User: The target is CAP domain-containing protein from Flavobacteriaceae, with residues numbered sequentially along each chain. Target sequence: MRRSLHAILWAICLFVAVSCTKEATDDSVIPVALNAVEVEQELLQIVNEHRISLGSEPLQFNALAYDYANLHNDYMIAKGTISHDNFSSRASKIAAETDAKEIAENVAMDYPDAFEAFQGWLESPNHKGTMEADYTNTAISVKKSTDGTLFYTQIFFK
The starting binder is a nanobody, and it serves as the first reference: QVQLVESGGGLVQAGGSLRLSCAASRSIKGIIRHGWYRQAPGKQRELVADILGDYIINYADSVKGRFTIARDNAKNTAYLQMNSLKPEDTAVYYCNAYLDPDGGRMLWGQGTQVTVSS

This is the structural model for those sequences.
């Protein structure tokens, strides 16, 4: 048990050697403000039309969830891949402020537009189930990385 | 409408013990990950402990050696054994559970008050 811990420390040390010594608080611009707002709005419309077609209520936009969806997209863009990392932290903060009892998120990357992202989620049973569940509030953030890749985070709660 | 329900909170003197339970209001299959959180007045909600199956992922430093998280897999119920309680442990305790293996869907309980008197 204790011995496995020092193996982790070794891996960390190896990565540090990469630093351009000037890690320089690199000013490389993450496009922190480049939301694809039209894609966000289209995707919310598509998700809500799908819900209405099933007899469900449309989801209402929530600004707190939008803030966290944006922060998570920033994280995923910096990481270069999709992830649910830190979801428990986002969820606990939303729950504390809104008293939400159920919180979910769908993530995606590298779809060219809202329809393709929606289809990707629809083809995944877990993501489909989340879009169709009885949530009341949502927010969708879509951000473009510097190489033009779109990253998607949708947060749901009730 | 599935809810998580915490129980076992209450008033206890410093040095005492409490055991919290977290159960779903309906039977739900597939829950394998639980967490316990707490929120003191004026503070942010903080992780106390979490567990995946029988694997304990984390304890907050402030509770190590005093609190133990466990799950009953057959009942999909989580427990938090709290020993050597201190006034600083006073908070509302919340459980959560992940509803799917991808980790993107989570339930929260309504909370149970724990008050530790000095």
All structures and outcomes here are computed, inferred from how a structure prediction model rates each interface; none is measured.

User: The first mutation is D to G at position 100 of the binder, in the CDR3 loop. D100 makes only light contact with the target's N126. True or false: the variant is predicted to bind the target less tightly than the reference does.

Expert: True, and the predicted loss is large. With G100, the model no longer settles on a reliable placement against the target, so no new contacts can be read. Losing one light contact hardly explains so big a drop. Glycine removes a charged side chain and makes the backbone more flexible, so a less well-held loop is a possible cause. D100 stays.

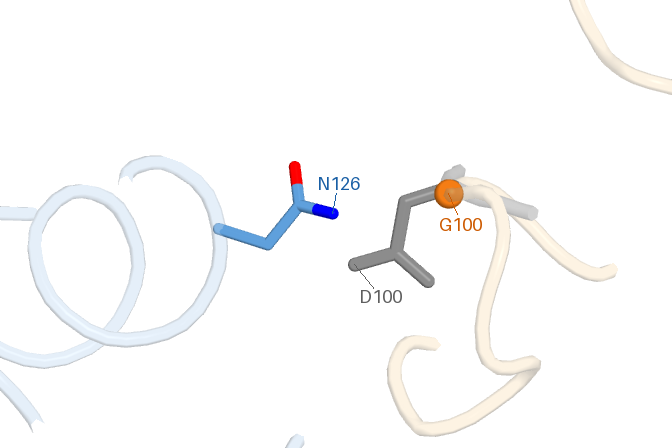
Close-up of D100G, with the old side chain gray, the new one orange and the target's N126 blue. Dashes in these pictures mark polar contacts in a single prediction; the text follows the consensus of the predictions, so the two can differ.

User: The next trial changes three CDR3 residues together: Y to W at position 98, L to F at position 99 and D to W at position 102. Y98 lightly touches the target's F87 and S88, L99 lightly touches E102, and D102 hydrogen-bonds to N126. What is this set predicted to do to the strength of the complex?

Expert: It weakens it greatly, by prediction. The modelled interface becomes too uncertain to assign contacts to W98, F99 or W102. Three larger aromatic side chains may crowd the loop, and W102 also gives up aspartate's charge. The trial can't say which mutation does the damage. The reference is unchanged.

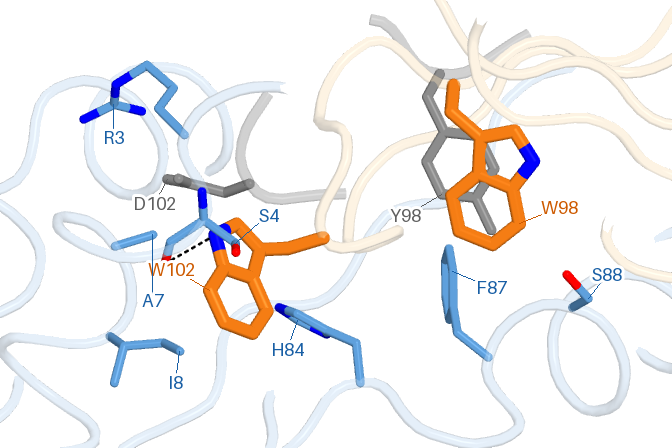
Close-up of Y98W and D102W, with target residues including H84, F87 and S88.

User: Now a single mutation, R to I at position 105 in CDR3. R105 forms a salt bridge with the target's E102, a hydrogen bond to Y135 and a packing contact with A104. How would losing that arginine change the predicted interaction with the target?

Expert: It likely wouldn't change it; the two designs are predicted to be about equal. I105 gives up the salt bridge and the hydrogen bond but still packs against A104. Greasy contact with that alanine may make up for the lost polar contacts. With no clear gain, the reference keeps R105.

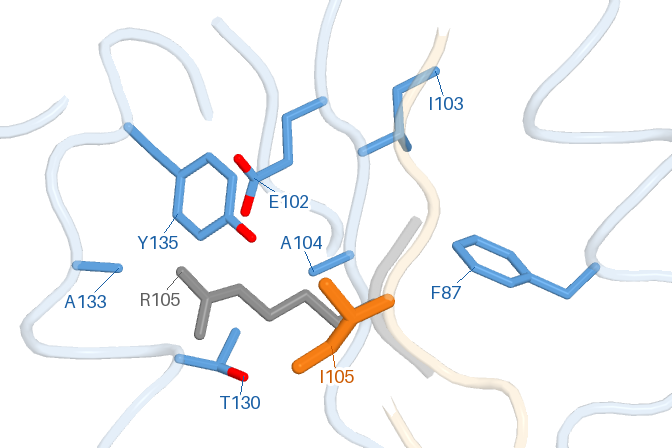
Close-up of R105I, with target residues including E102, A104 and Y135.

User: Next is G to S at position 103, also in CDR3. G103 lies lightly against the target's H84 and F87. Is there any predicted binding benefit from this mutation?

Expert: None. It's a liability, with predicted binding plainly worse. S103 has no lasting contact with the target, so the hydroxyl it brings finds no evident partner there. The light contacts lost are a thin explanation, and the cause stays open. G103 remains in the reference.

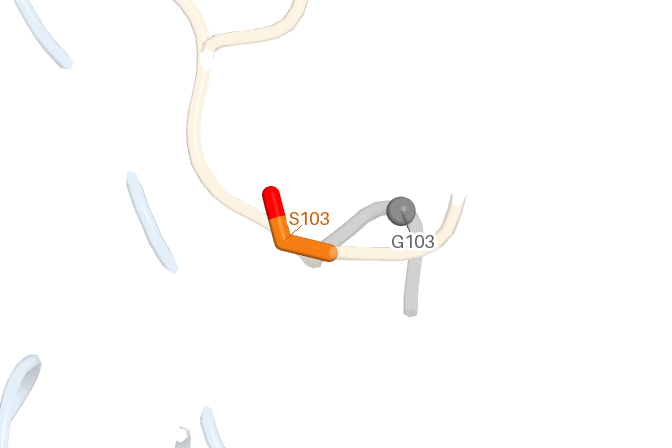
Close-up of G103S, where no target residue is close enough to be drawn.

User: Another triple in CDR3: D to Y at position 100, P to G at position 101 and G to R at position 104. D100 brushes the target's N126, P101 has no steady contact, and G104 forms a backbone-to-backbone hydrogen bond with E105. Is this combination predicted to make the binder less effective?

Expert: Yes, much less effective. The model finds no dependable placement, so the fate of the bond at position 104 can't be read. The set changes charge, bulk and backbone flexibility all at once, and any of these could contribute. It is a warning about the combination, not a verdict on Y100, G101 or R104 alone. The reference stands.

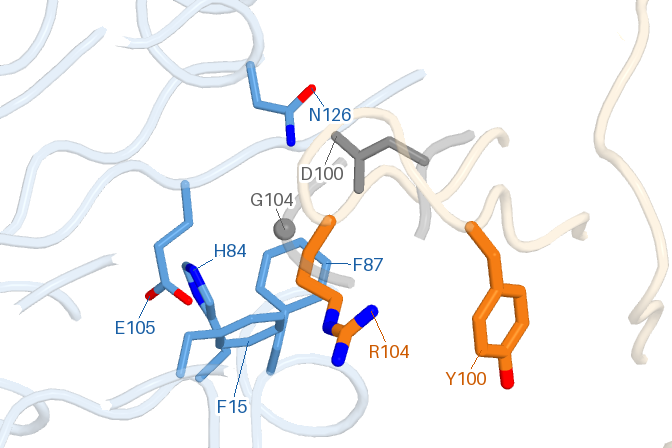
Close-up of D100Y and G104R, with target residues including F87, E105 and N126.

User: The next trial reaches into CDR1 as well, with I to Y at position 32 and H to N at position 34, plus G to Y at position 104 in CDR3. I32 and H34 have no steady contact with the target, while G104 has its backbone hydrogen bond with E105. True or false: this variant is predicted to bind less tightly than the reference.

Expert: False; it is predicted to bind more tightly. Y104 keeps the backbone bond to E105 and adds side-chain packing against H84 and E105. Y32 and N34 still have no steady target contact. The new aromatic surface at position 104 is the likeliest source of the gain, but the three mutations were never separated, so the CDR1 pair may matter too. All three carry forward: the reference now has Y32, N34 and Y104.

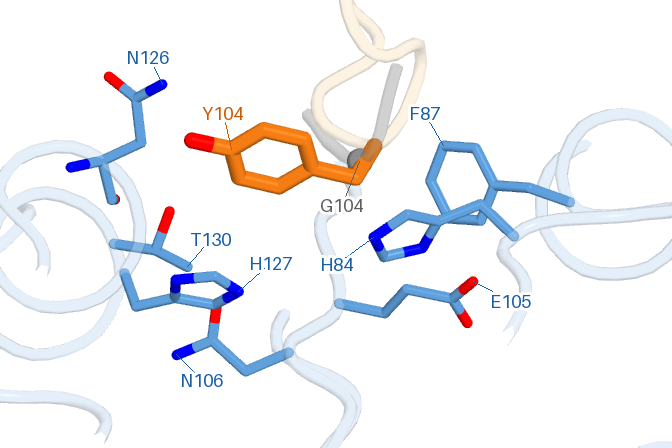
Close-up of G104Y, with target residues including H84, E105 and N126.

User: On that new reference, three CDR3 mutations come together: D to N at position 102, R to S at position 105 and L to I at position 107. D102 lightly touches the target's H84 and N126. R105 has its salt bridge with E102, its hydrogen bond to Y135 and its packing on A104. L107 lightly touches K101 and E102. What does the set do to the predicted strength of the complex?

Expert: It weakens it severely. No trustworthy interface remains in the model, so the new contacts are unknown. S105 is small and uncharged, so it can offer neither arginine's charge nor its reach, which may be part of the problem. N102 and I107 arrive in the same trial, however, so the blame can't be assigned. Nothing is carried forward.

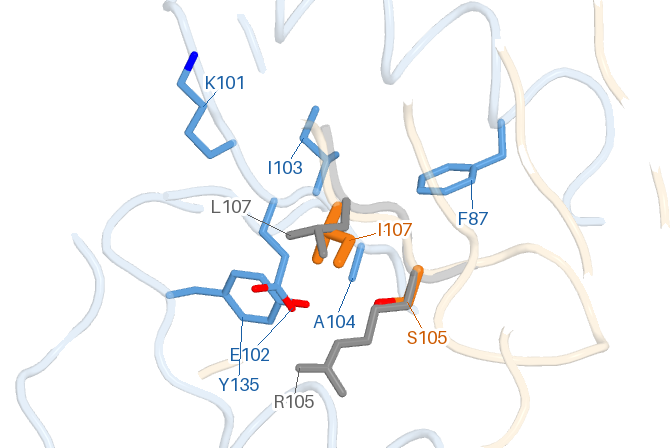
Close-up of R105S and L107I, with target residues including E102, A104 and Y135.

User: Position 98 in CDR3 is next, alone this time: Y to L. In the reference, Y98 packs against the target's F87. How would leucine change the predicted interaction?

Expert: It would weaken it. L98 still packs against F87, so the contact survives in kind but not in quality. Leucine is greasy but has no aromatic ring, and the ring may be what suits a phenylalanine partner. Y98 stays.

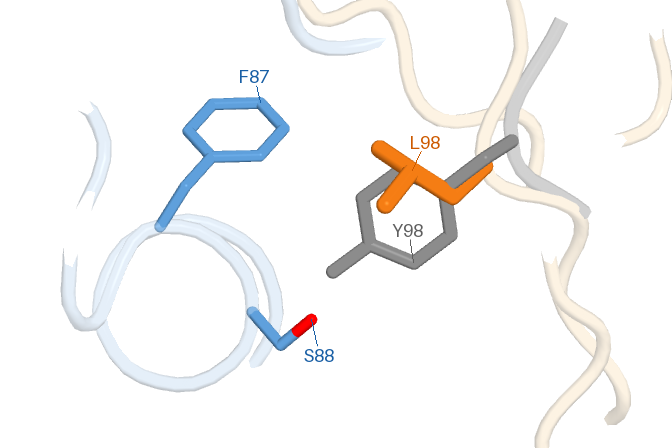
Close-up of Y98L, with the target's F87 and S88.

User: At the same position, Y to H keeps a ring but makes it smaller and more polar. Y98 is again the residue packed on F87. Is any binding benefit predicted?

Expert: None. It's a liability, and a large one. H98 hydrogen-bonds to the target's S88, but its packing on F87 is no longer seen. The new polar contact evidently doesn't compensate in the prediction, perhaps because histidine is a poorer greasy partner for F87. The reference keeps Y98.

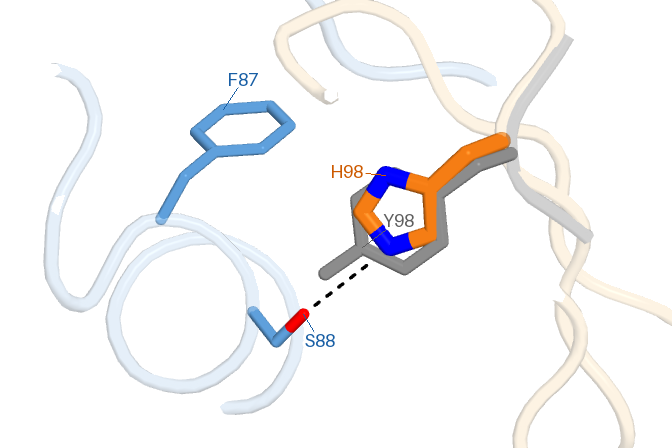
Close-up of Y98H, with the target's F87 and S88.

User: Back to position 103 in CDR3, now with G to T. In the current reference, G103 only grazes the target's F87. Does threonine render the binder less effective, by prediction?

Expert: No; equally effective, or close to it. T103 hydrogen-bonds to N126, the backbone of D102 also bonds to N126, and Y98 gains a hydrogen bond to S88. Yet these extra polar contacts bring no clear predicted gain, and the contacts alone don't show what offsets them. G103 stays in the reference.

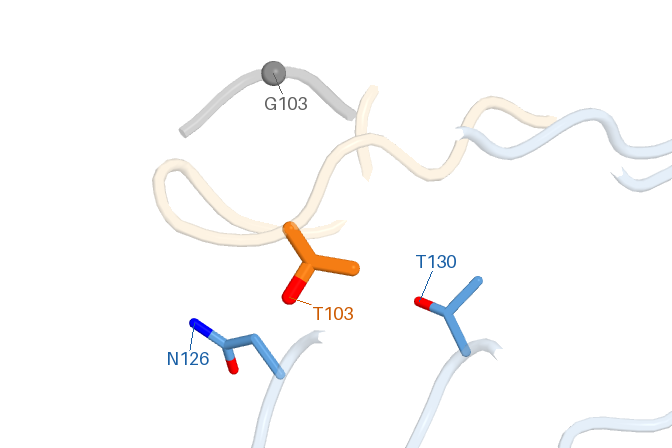
Close-up of G103T, with the old binder laid onto the new pose and the target's N126 and T130 shown.

User: One more mutation at position 98: Y to S, replacing the tyrosine that packs on F87 with a very small polar residue. True or false: this variant is predicted to bind less tightly than the reference.

Expert: True, and by a wide margin. The model gives S98 no reliable placement on the target. Serine has neither the ring nor the greasy surface to cover F87, which probably explains much of the loss. The reference doesn't change.

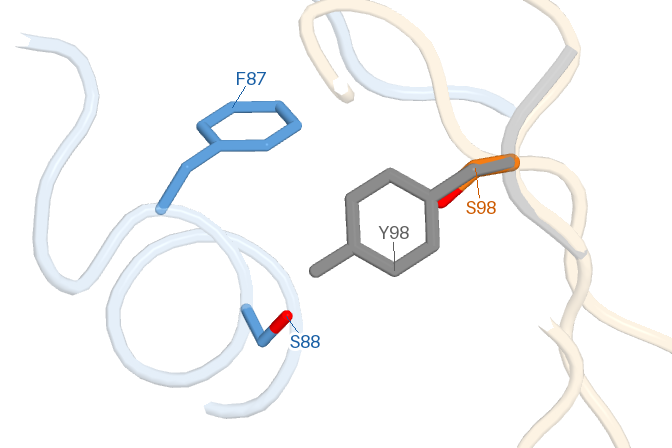
Close-up of Y98S, with the target's F87 and S88.

User: Another CDR3 triple: L to G at position 99, Y to F at position 104 and R to S at position 105. L99 lightly touches the target's E102. Y104 packs on H84 and E105 and has the backbone bond to E105. R105 has the salt bridge with E102, the hydrogen bond to Y135 and the packing on A104. What does this do to the predicted strength?

Expert: It weakens it sharply. The predicted interface is no longer clear enough to read. The set removes side-chain bulk at 99, a hydroxyl at 104, and both charge and bulk at 105. Any of these might hurt, and the trial doesn't separate them. All three original residues stay.

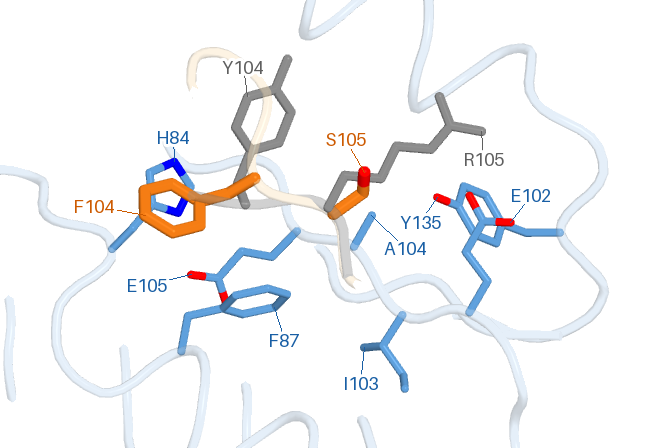
Close-up of Y104F and R105S, with target residues including H84, E102 and E105.

User: R to I at position 105 returns, this time in a reference that has Y104 beside it. R105 still has its salt bridge with E102, its hydrogen bond to Y135 and its packing on A104. How would the mutation change the predicted interaction now?

Expert: It would strengthen it. I105 again gives up the polar contacts and packs on A104, while Y104 gains a hydrogen bond to N126. The same swap was roughly neutral in the starting design, so its value seems to depend on the surrounding loop. Better use of Y104 may be the difference. I105 joins the reference.

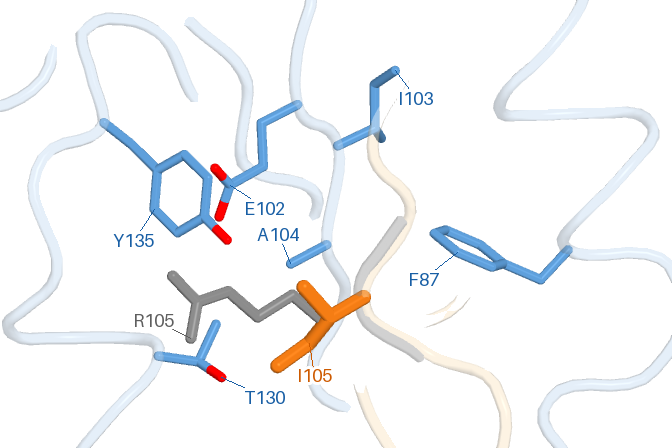
Close-up of R105I, with target residues including E102, A104 and Y135.

User: With I105 in place, G to S at position 103 gets a second look. G103 lightly touches H84 and F87. Is any binding benefit predicted in this setting?

Expert: No, it is a liability here too, with predicted binding plainly worse. S103 only grazes N126, while Y104 loses its hydrogen bond to N126 and packs on F87 instead. That lost bond may contribute. The reference keeps G103.

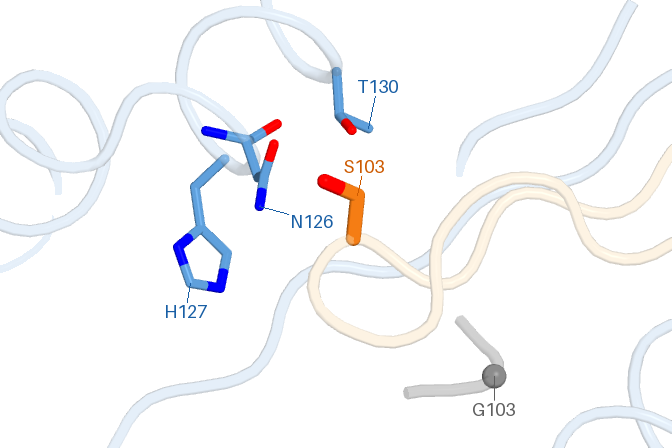
Close-up of G103S, with the old binder laid onto the new pose and the target's N126, H127 and T130 shown.

User: Then L to I at position 107, near the end of CDR3. L107 packs on the target's E102. Does isoleucine render the binder less effective, by prediction?

Expert: No, more effective. I107 packs on E102 just as L107 does, so the listed contacts don't explain the gain. The two side chains are equally greasy and differ only in shape, which may let isoleucine fit slightly better. I107 is carried forward.

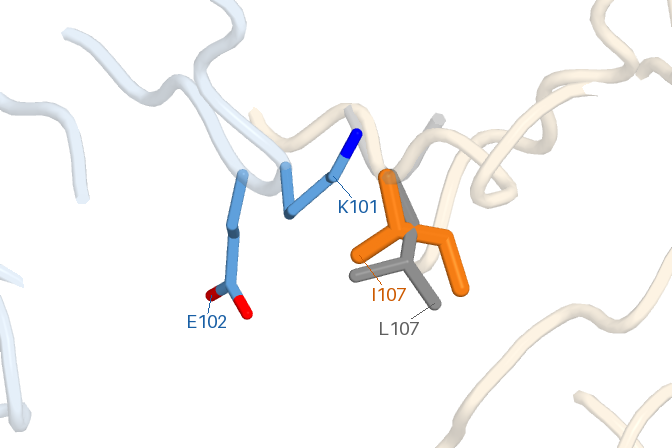
Close-up of L107I, with the target's K101 and E102.

User: Which design ends up as the overall best, and what does this target want from a binder?

Expert: The best is the last reference, which combines I32Y, H34N, G104Y, R105I and L107I. It is predicted to be far better than the starting design, with a confident modelled interface: QVQLVESGGGLVQAGGSLRLSCAASRSIKGIYRNGWYRQAPGKQRELVADILGDYIINYADSVKGRFTIARDNAKNTAYLQMNSLKPEDTAVYYCNAYLDPDGYIMIWGQGTQVTVSS

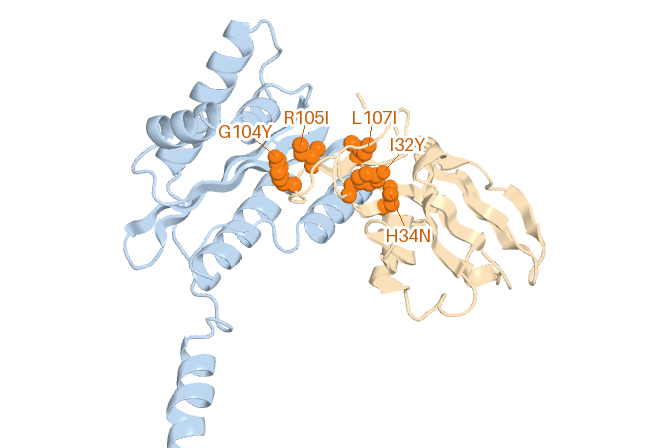
The whole final complex, with the target pale blue, the binder pale orange and the side chains that differ from the start as orange spheres.

Expert: The predictions favor a CDR3 that lays greasy and aromatic side chains over the target. Position 98 wants tyrosine against F87: leucine, histidine and serine all do worse there, and tryptophan fails in a combination. Position 104 favors tyrosine, which packs on H84 and N126, hydrogen-bonds to N126 and keeps the backbone bond to E105, though its gain came alongside two CDR1 mutations. Position 105 favors isoleucine, on E102 and A104, once Y104 is present. Position 107 slots isoleucine against E102.

M106 covers F87, S88 and A91 and makes a backbone bond to I103. W108 covers S92, A95 and K101, with Y37 on S92 and R45 on A95 and A96. These four were never varied, so keeping them is prudent, not proven necessary.

What to avoid is glycine at position 100 and serine at position 103, where glycine or threonine is predicted to do better. Serine at position 105 appears only in failed combinations, as do the changes at positions 99 and 102, so those cautions are weaker. Above all, a new hydrogen bond is no guarantee of tighter predicted binding here, especially if it costs the packing on F87.